Engineer: The target is excinuclease ABC subunit C from Actinomycetes, possibly just one domain of it, and the binder is a 94-residue minibinder.

Target sequence: MAHVYILHCADGSYYVGSTRQLERRIAEHASGEGAKYTSSRLPIELVFAQEYERVDEAYAREKQIQGWSRRKREALIRGEYEGLPGMSARGAKPREEGG

Starting design: QELRVEVSGEEFRTKKGRRIFYLVLRFEDERGVKDYRILVYRPKKSKSKKLTALVIYKERRKGGNFYKSFRAEVENIEEALEVVFERYFERRRQ

Predicted structure:
Amino acid sequence: MAHVYILHCADGSYYVGSTRQLERRIAEHASGEGAKYTSSRLPIELVFAQEYERVDEAYAREKQIQGWSRRKREALIRGEYEGLPGMSARGAKPREEGG
Amino acid sequence: QELRVEVSGEEFRTKKGRRIFYLVLRFEDERGVKDYRILVYRPKKSKSKKLTALVIYKERRKGGNFYKSFRAEVENIEEALEVVFERYFERRRQ
Repeated sequence: MAHVYILHCADGSYYVGSTRQLERRIAEHASGEGAKYTSSRLPIELVFAQEYERVDEAYAREKQIQGWSRRKREALIRGEYEGLPGMSARGAKPREEGG
Repeated sequence: QELRVEVSGEEFRTKKGRRIFYLVLRFEDERGVKDYRILVYRPKKSKSKKLTALVIYKERRKGGNFYKSFRAEVENIEEALEVVFERYFERRRQ
């Protein structure tokens, strides 16, 4: 199991990462030991995360999101993915417990 | 029916030895289970003696569950639990 996550940093920027241990990784970021980018932009806030069965799936998604504009990242965070061309959840839908 | 509330916790250290308290506050009733994962730590550049409680939870949306968080300044672990307790009941009313 792995997660892709997005942090909102104190300067208004976003950080995208992936991890096998979400809570521990967020604690590292929040305490200033996660990454150079986030350690200089505390406090951080978790604004999005999705679970994947495999680490390589999470990593591929991380790289995809890192290539997006700020507008596309914000739409994902707000759950407004219906309006995103080529970025709908159809082909990149995360693993979920759905009804 | 009756609401069940469970608390569990552990402490771990970051690579540089910073102490993090990790708590899970679980609420369970006939509607299901809701977990709040709480990271309590001293913020790096604060002159305050207060701690930060970073609260992580799953939020159900179309297409599955997503994680979200919020943070609060707290005096201790008990206050962190109180903040989450208040949030749970606030959300139940809505």

How does the binder sit?

Analyst: All structures and binding effects here are computed predictions, with no experimental measurement behind them. The binder lays its strands across the target helix carrying Glu23, Ile26, Ala27 and Ala30, and a loop reaches target Glu33. Its fifth strand pairs backbone to backbone with target Leu46 and Ala49.

Engineer: The first step is Tyr67→Lys, in that fifth strand. The tyrosine hydrogen-bonds to target His3, rests against His3, Leu22 and Ala49, and pairs with the Ala49 backbone. What happens?

Analyst: It comes out far ahead in the prediction and becomes the running best. Lysine keeps the His3 contacts and the backbone pairing but gives up the other packing. Contacts alone don't explain the gain; perhaps a flexible, positive side chain suits a site near the target's acidic Glu23.

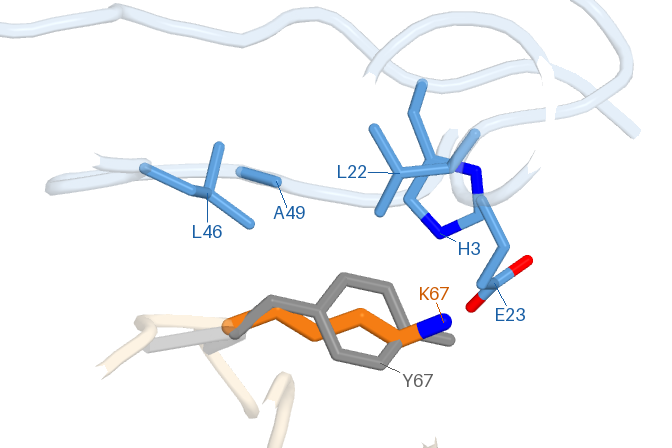
Tyr67→Lys near target His3, Leu22 and Ala49, with the old side chain gray, the new one orange and target residues blue. In every panel, a dashed line is a polar contact in that particular model; the text follows the consensus of the predictions, so the two can differ.

Engineer: What about Lys68→Arg, where the lysine only grazes target Leu46 and Val47?

Analyst: That is predicted to be harmless but no improvement, so lysine stays. Arginine also brushes target Ile77, and binder Arg61 meets target Arg78. Exchanging two long, positive side chains probably matters little with so little contact.

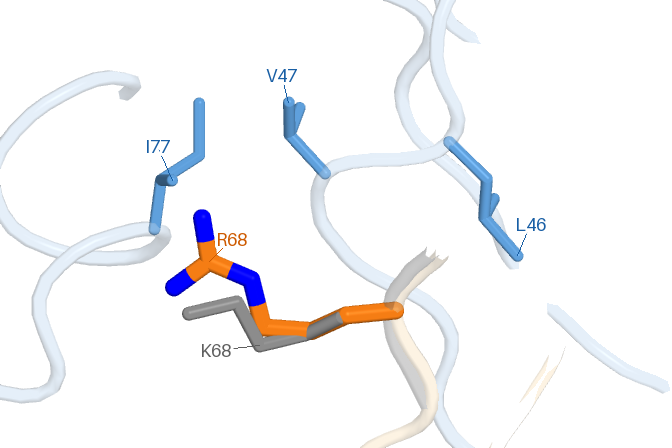
Lys68→Arg beside target Leu46, Val47 and Ile77.

Engineer: Next come Tyr22→Phe, Leu39→Val and Lys68→Thr together. Binder Tyr22 lies against target Glu23, Leu39 covers target Ile26 and Ala27, and Lys68 is at the fringe.

Analyst: The combination is expected to hurt badly. Phenylalanine adds contact with target Arg24 and Ala27, and threonine remains peripheral, but valine no longer reaches Ile26. Uncovering that hydrophobic side chain is a plausible cost, though the three effects can't be separated.

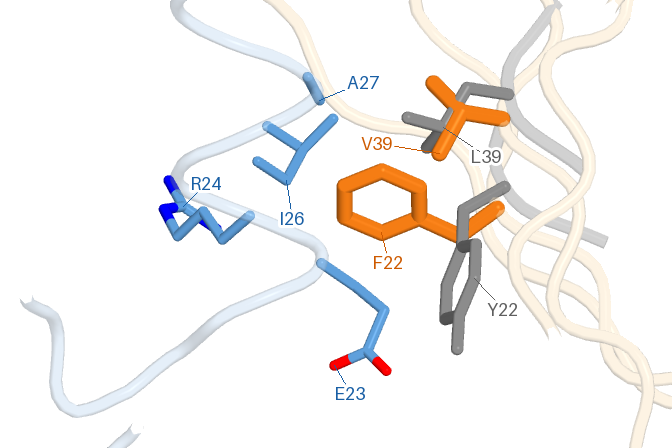
Leu39→Val and Tyr22→Phe against target Glu23, Arg24, Ile26 and Ala27.

Engineer: Suppose Tyr22→Phe comes with Leu39→Phe and Lys67→Leu. The first two sit on the target helix, while Lys67 bonds to target His3 and the Ala49 backbone.

Analyst: This falls far behind in the prediction. Phe22 still touches target Glu23, and Phe39 spans Glu23, Ile26 and Ala27. Leu67 merely leans on Ala49, with both hydrogen-bonding contacts gone. Those losses may outweigh any extra packing, although the rings could contribute too.

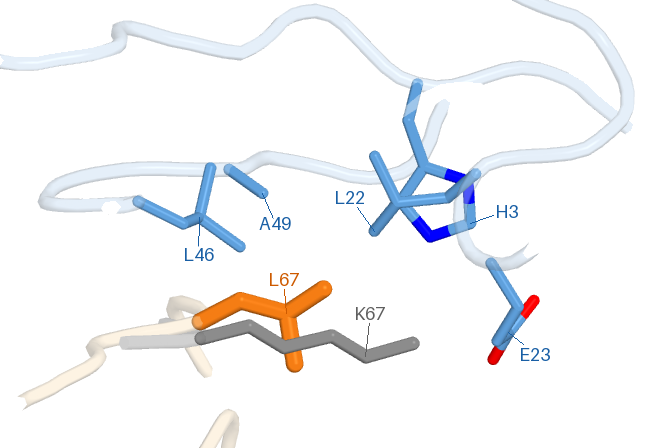
Lys67→Leu near target His3, Leu22 and Ala49.

Engineer: How about Tyr22→Leu, Arg37→Lys and Gly64→Arg? Binder Tyr22 and Arg37 both touch target Glu23, the arginine through a salt bridge, and Gly64 has no lasting contact.

Analyst: The set is predicted to be helpful, and all three carry into the running best. Leucine and lysine preserve the Glu23 contacts, while Arg64 reaches target Tyr81. Binder Glu10 also gains a salt bridge to target Arg24, and binder Leu54 meets Ile26. The broader interface may explain the gain, but no single substitution can claim it.

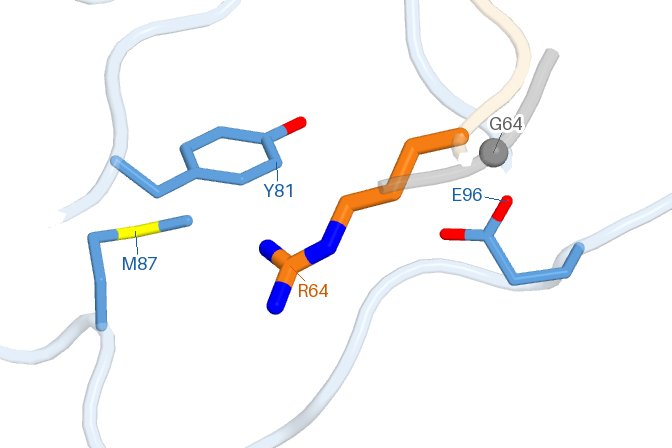
Gly64→Arg near target Tyr81, Met87 and Glu96.

Engineer: Now Ser69→Val alone. The serine sits against target Leu46, pairs with its backbone and makes a further hydrogen bond to that backbone.

Analyst: It is predicted to be very harmful. Valine still touches Leu46, but the hydrogen bonds vanish, the binder shifts, and its Leu54 and Ile56 leave target Ile26. Valine is branched and has no hydroxyl, so I infer that serine's small, polar side chain helps hold the strands together.

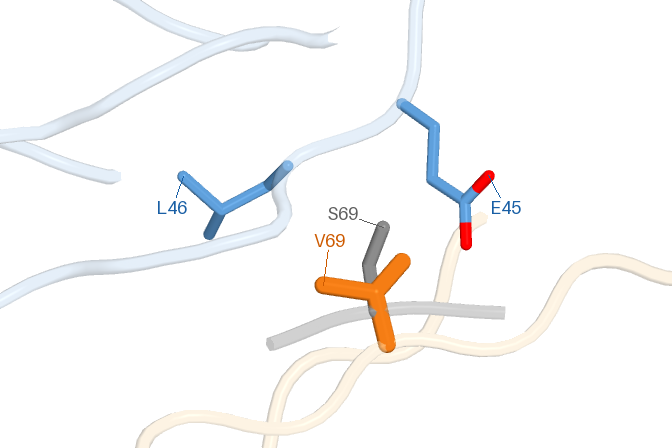
Ser69→Val beside target Glu45 and Leu46.

Engineer: And Ser69→Thr with Arg64→Ser and Phe66→Leu? Besides the serine's bonds to target Leu46, this involves Arg64 on target Tyr81 and Phe66 on target Phe48, Gln50 and Tyr81.

Analyst: Together they are expected to hurt a great deal. Threonine keeps a hydrogen bond to Leu46 but loses the backbone pairing, so a hydroxyl may not suffice. Ser64 makes no lasting contact and Leu66 retains only Phe48, so leaving Tyr81 could also count.

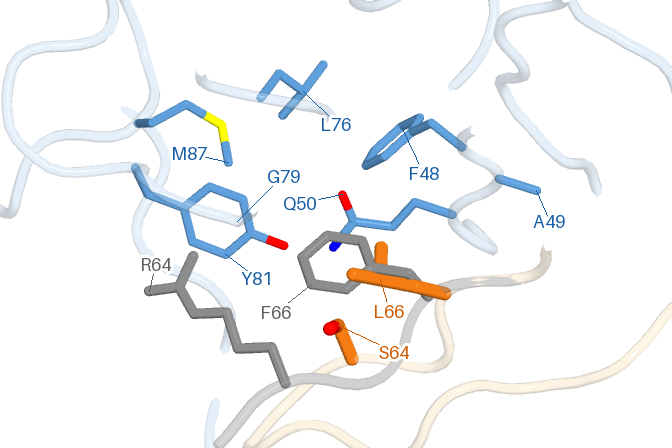
Phe66→Leu and Arg64→Ser near target Phe48, Gln50 and Tyr81.

Engineer: Take Lys34→Gln, Arg64→Gly and Ser69→Leu. Lys34 has no stable partner, Arg64 touches target Tyr81, and Ser69 bonds to target Leu46.

Analyst: That design comes out a long way behind in the prediction. Neither Gln34 nor Gly64 holds the target, and Leu69 touches Leu46 without hydrogen bonds. The binder shifts and loses contacts with target Ile26. The resemblance to valine points to position 69, though removing the arginine may add to it.

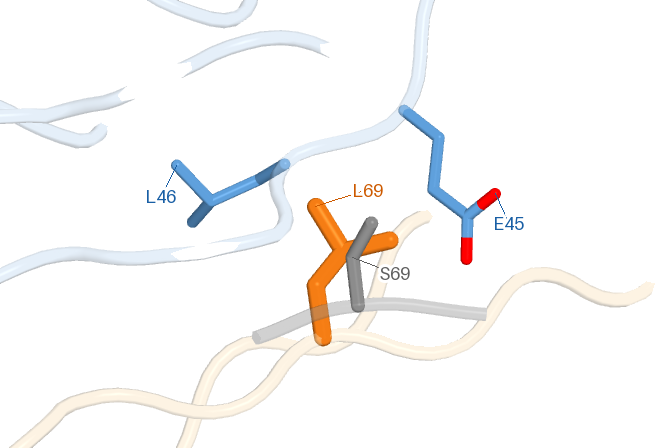
Ser69→Leu next to target Glu45 and Leu46.

Engineer: What of Phe12→Leu, Ile56→Lys and Lys58→Met? Phe12 covers target Arg24 and Ala27, Ile56 touches target Glu23, Ile26 and Leu46, and Lys58 forms a salt bridge with target Glu97.

Analyst: They are predicted to be severely harmful. The binder has no reliable placement, so new contacts can't be described. Putting a charge against hydrophobic Ile26 and Leu46 is one possible cause, alongside losing a ring and a salt bridge.

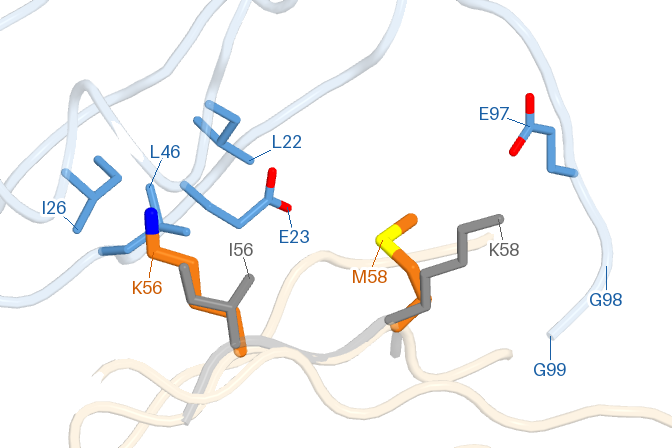
Ile56→Lys and Lys58→Met near target Ile26, Leu46 and Glu97, with the variant laid onto the earlier design's pose.

Engineer: Next are Arg61→Pro, Asn65→Lys and Lys67→Glu. Arg61 bonds to the backbone of target Arg78, Asn65 has a backbone hydrogen bond to target Gln50, and Lys67 holds target His3 and Ala49.

Analyst: This step is expected to hurt. Proline touches target Gly79 instead, and Lys65 only skims Gln50. Glu67 keeps the His3 hydrogen bond and the backbone pairing, so the cost may lie in its reversed charge or in the bonds lost at the other two positions.

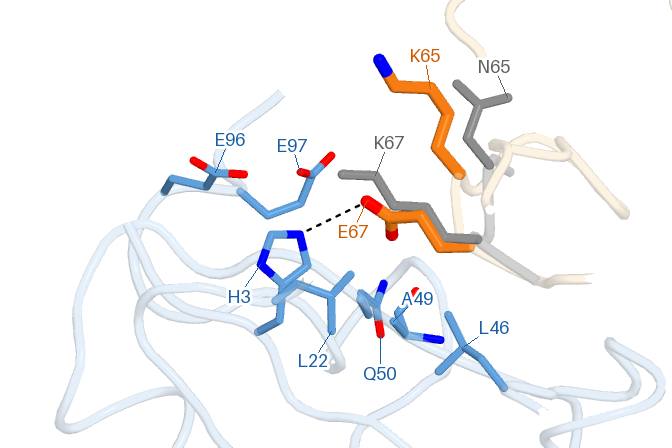
Lys67→Glu and Asn65→Lys near target His3, Ala49 and Gln50.

Engineer: What does Leu54→Phe do, given that the leucine touches target Ile26?

Analyst: It comes out level in the prediction, and leucine stays. The ring reaches target Ile26, Ala30, Ile44, Glu45 and Leu46, but hydrogen bonds from binder Lys15 to target Glu33 and from binder Arg71 to target Ile44 disappear. The gains and losses may cancel.

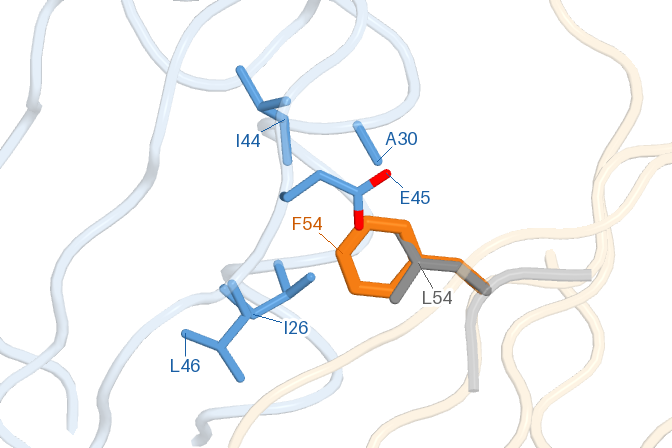
Leu54→Phe among target Ile26, Ala30, Ile44, Glu45 and Leu46.

Engineer: Consider Tyr41→Phe, Lys67→Ala and Phe70→His. Tyr41 rests on target Ala30, Lys67 bonds to target His3 and Ala49, and Phe70 just brushes target Glu45.

Analyst: The trio is predicted to be strongly harmful. Phe41 keeps Ala30, His70 has no lasting contact, and Ala67 keeps the backbone pairing but cannot reach His3. Binder Asn65 gains bonds to target Glu51, while contacts with target Arg24, Ile26 and Leu46 are lost. Losing His3 plausibly contributes, as it may have with leucine.

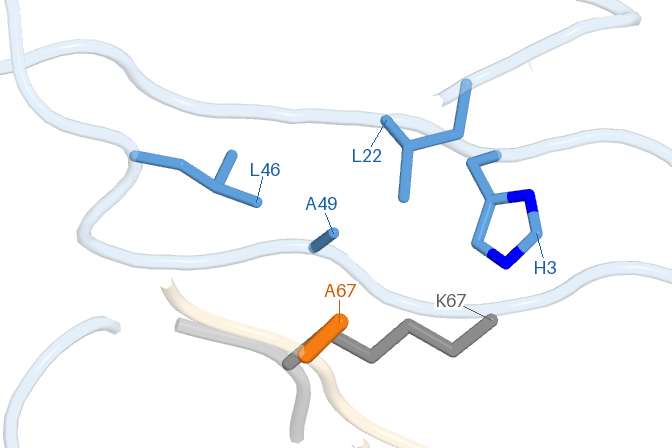
Lys67→Ala near target His3 and Ala49.

Engineer: And Phe12→His, Lys15→Glu and Lys62→Tyr? Phe12 lies on target Arg24 and Ala27, the Lys15 backbone bonds to target Glu33, and Lys62 grazes target Gly79 and Glu80.

Analyst: These land far behind in the prediction. His12 loses Ala27, Glu15 keeps the backbone bond, and Tyr62 settles on Gly79. Reduced helix coverage could matter, as could placing a negative charge by Glu33 and removing a positive one by Glu80.

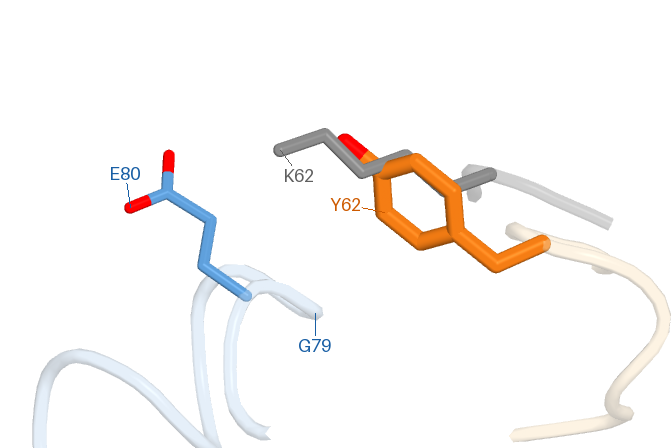
Lys62→Tyr beside target Gly79 and Glu80.

Engineer: Then Ile20→Tyr, Tyr41→Phe and Ile56→Val. The old residues touch the target at Ala27, at Ala30, and at Glu23, Ile26 and Leu46, respectively.

Analyst: They are expected to hurt considerably. Tyr20 adds hydrogen bonds to the backbone of target Ala27 and Ser31, and Phe41 stays on Ala30. However, Val56 keeps only Leu46, and binder Leu54 also leaves Ile26. The new bonds may not compensate for the thinner hydrophobic packing.

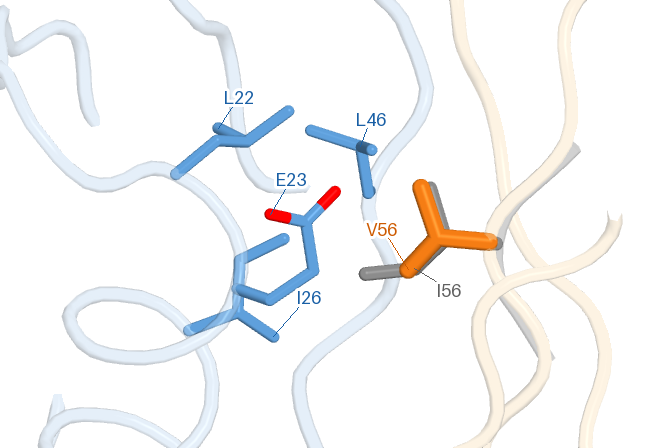
Ile56→Val near target Glu23, Ile26 and Leu46.

Engineer: How do Lys44→Pro and Phe66→Gln fare? Binder Lys44, in a loop, hardly meets target Ser31, and Phe66 lies against target Phe48, Gln50 and Tyr81.

Analyst: The pair is expected to help, and both join the running best. Proline rests on target Ser31 and Leu42. Glutamine keeps Phe48 while hydrogen-bonding to Tyr81 and the target's Leu76 backbone. Binder Lys62 also gains Tyr81, and Arg64 gains target Met87. Proline may steady the loop and glutamine may satisfy polar groups that a ring cannot, but their shares are unknown.

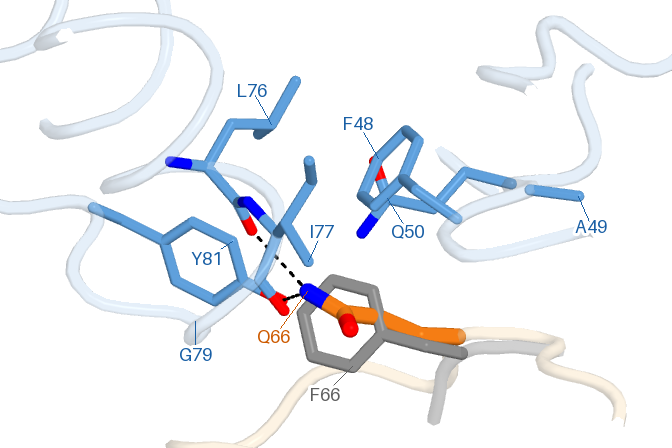
Phe66→Gln among target Phe48, Gln50, Leu76 and Tyr81.

Engineer: What about Leu39→Ala with Leu54→Glu? Both leucines touch target Ile26, and Leu39 also covers Ala27.

Analyst: That comes out behind in the prediction. Alanine scarcely reaches the helix, glutamate puts a charge against Ile26, and the salt bridges to target Glu23 and Arg24 are lost. The patch probably prefers larger nonpolar partners than alanine, and uncharged ones.

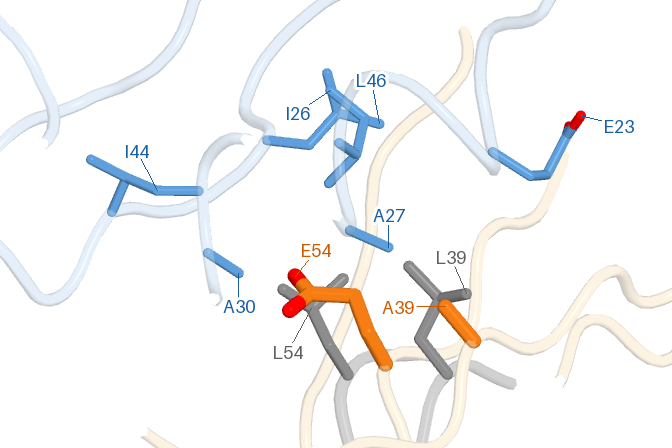
Leu54→Glu and Leu39→Ala around target Ile26 and Ala27.

Engineer: And Ile56→Thr alone, where isoleucine spans target Ile26 and Leu46?

Analyst: It is predicted to be harmful. Threonine keeps Leu46 but loses Ile26, as valine did, although binder Lys68 gains a bond to the target's Val47 backbone. This lone substitution suggests that the position needs isoleucine's reach and nonpolar character.

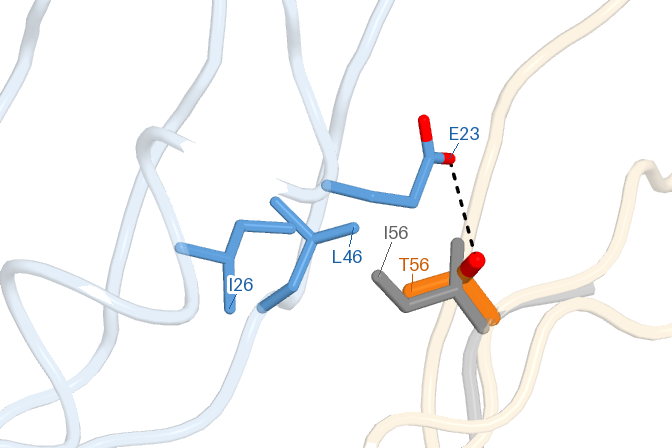
Ile56→Thr near target Glu23, Ile26 and Leu46.

Engineer: Which design is best overall?

Analyst: The one carrying Tyr22→Leu, Arg37→Lys, Lys44→Pro, Gly64→Arg, Phe66→Gln and Tyr67→Lys. It comes out far ahead of the start in the prediction, with a confidently modelled interface.

Final design: QELRVEVSGEEFRTKKGRRIFLLVLRFEDERGVKDYKILVYRPPKSKSKKLTALVIYKERRKGRNQKKSFRAEVENIEEALEVVFERYFERRRQ

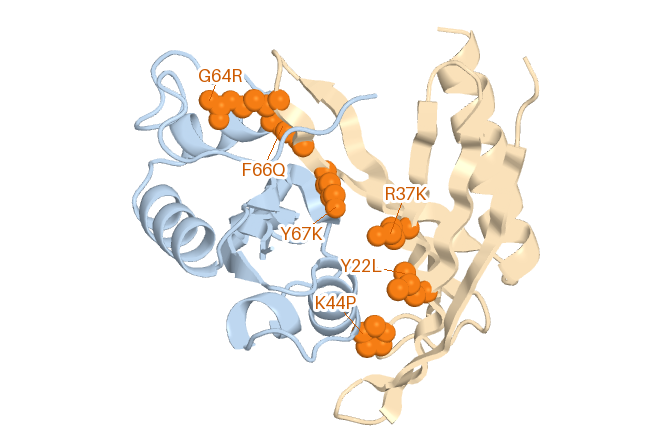
The whole final complex, with the target pale blue, the binder pale orange and side chains that differ from the start as orange spheres.

Engineer: So what does this target want from a binder?

Analyst: The predictions favor strand pairing with target Leu46 and Ala49, supported by a small, hydrogen-bonding serine at binder position 69 and a lysine at 67 that reaches target His3. They favor nonpolar cover for target Ile26, Ala27 and Leu46, from binder Phe12, Leu39, Leu54 and especially Ile56. Around that core, the best design sets Lys37 against target Glu23, Glu10 against target Arg24, Pro44 on target Leu42, and Arg64 and Gln66 at target Tyr81, though none is assessed alone.

The predictions argue against bulkier or branched residues at 69, and against a shorter, polar one at 56. Less firmly, because the substitutions come in groups, they disfavor losing the His3 bond, shrinking Leu39 or placing charges against Ile26. Extra contacts, as with phenylalanine at 54, are not expected to help when hydrogen bonds are lost in exchange.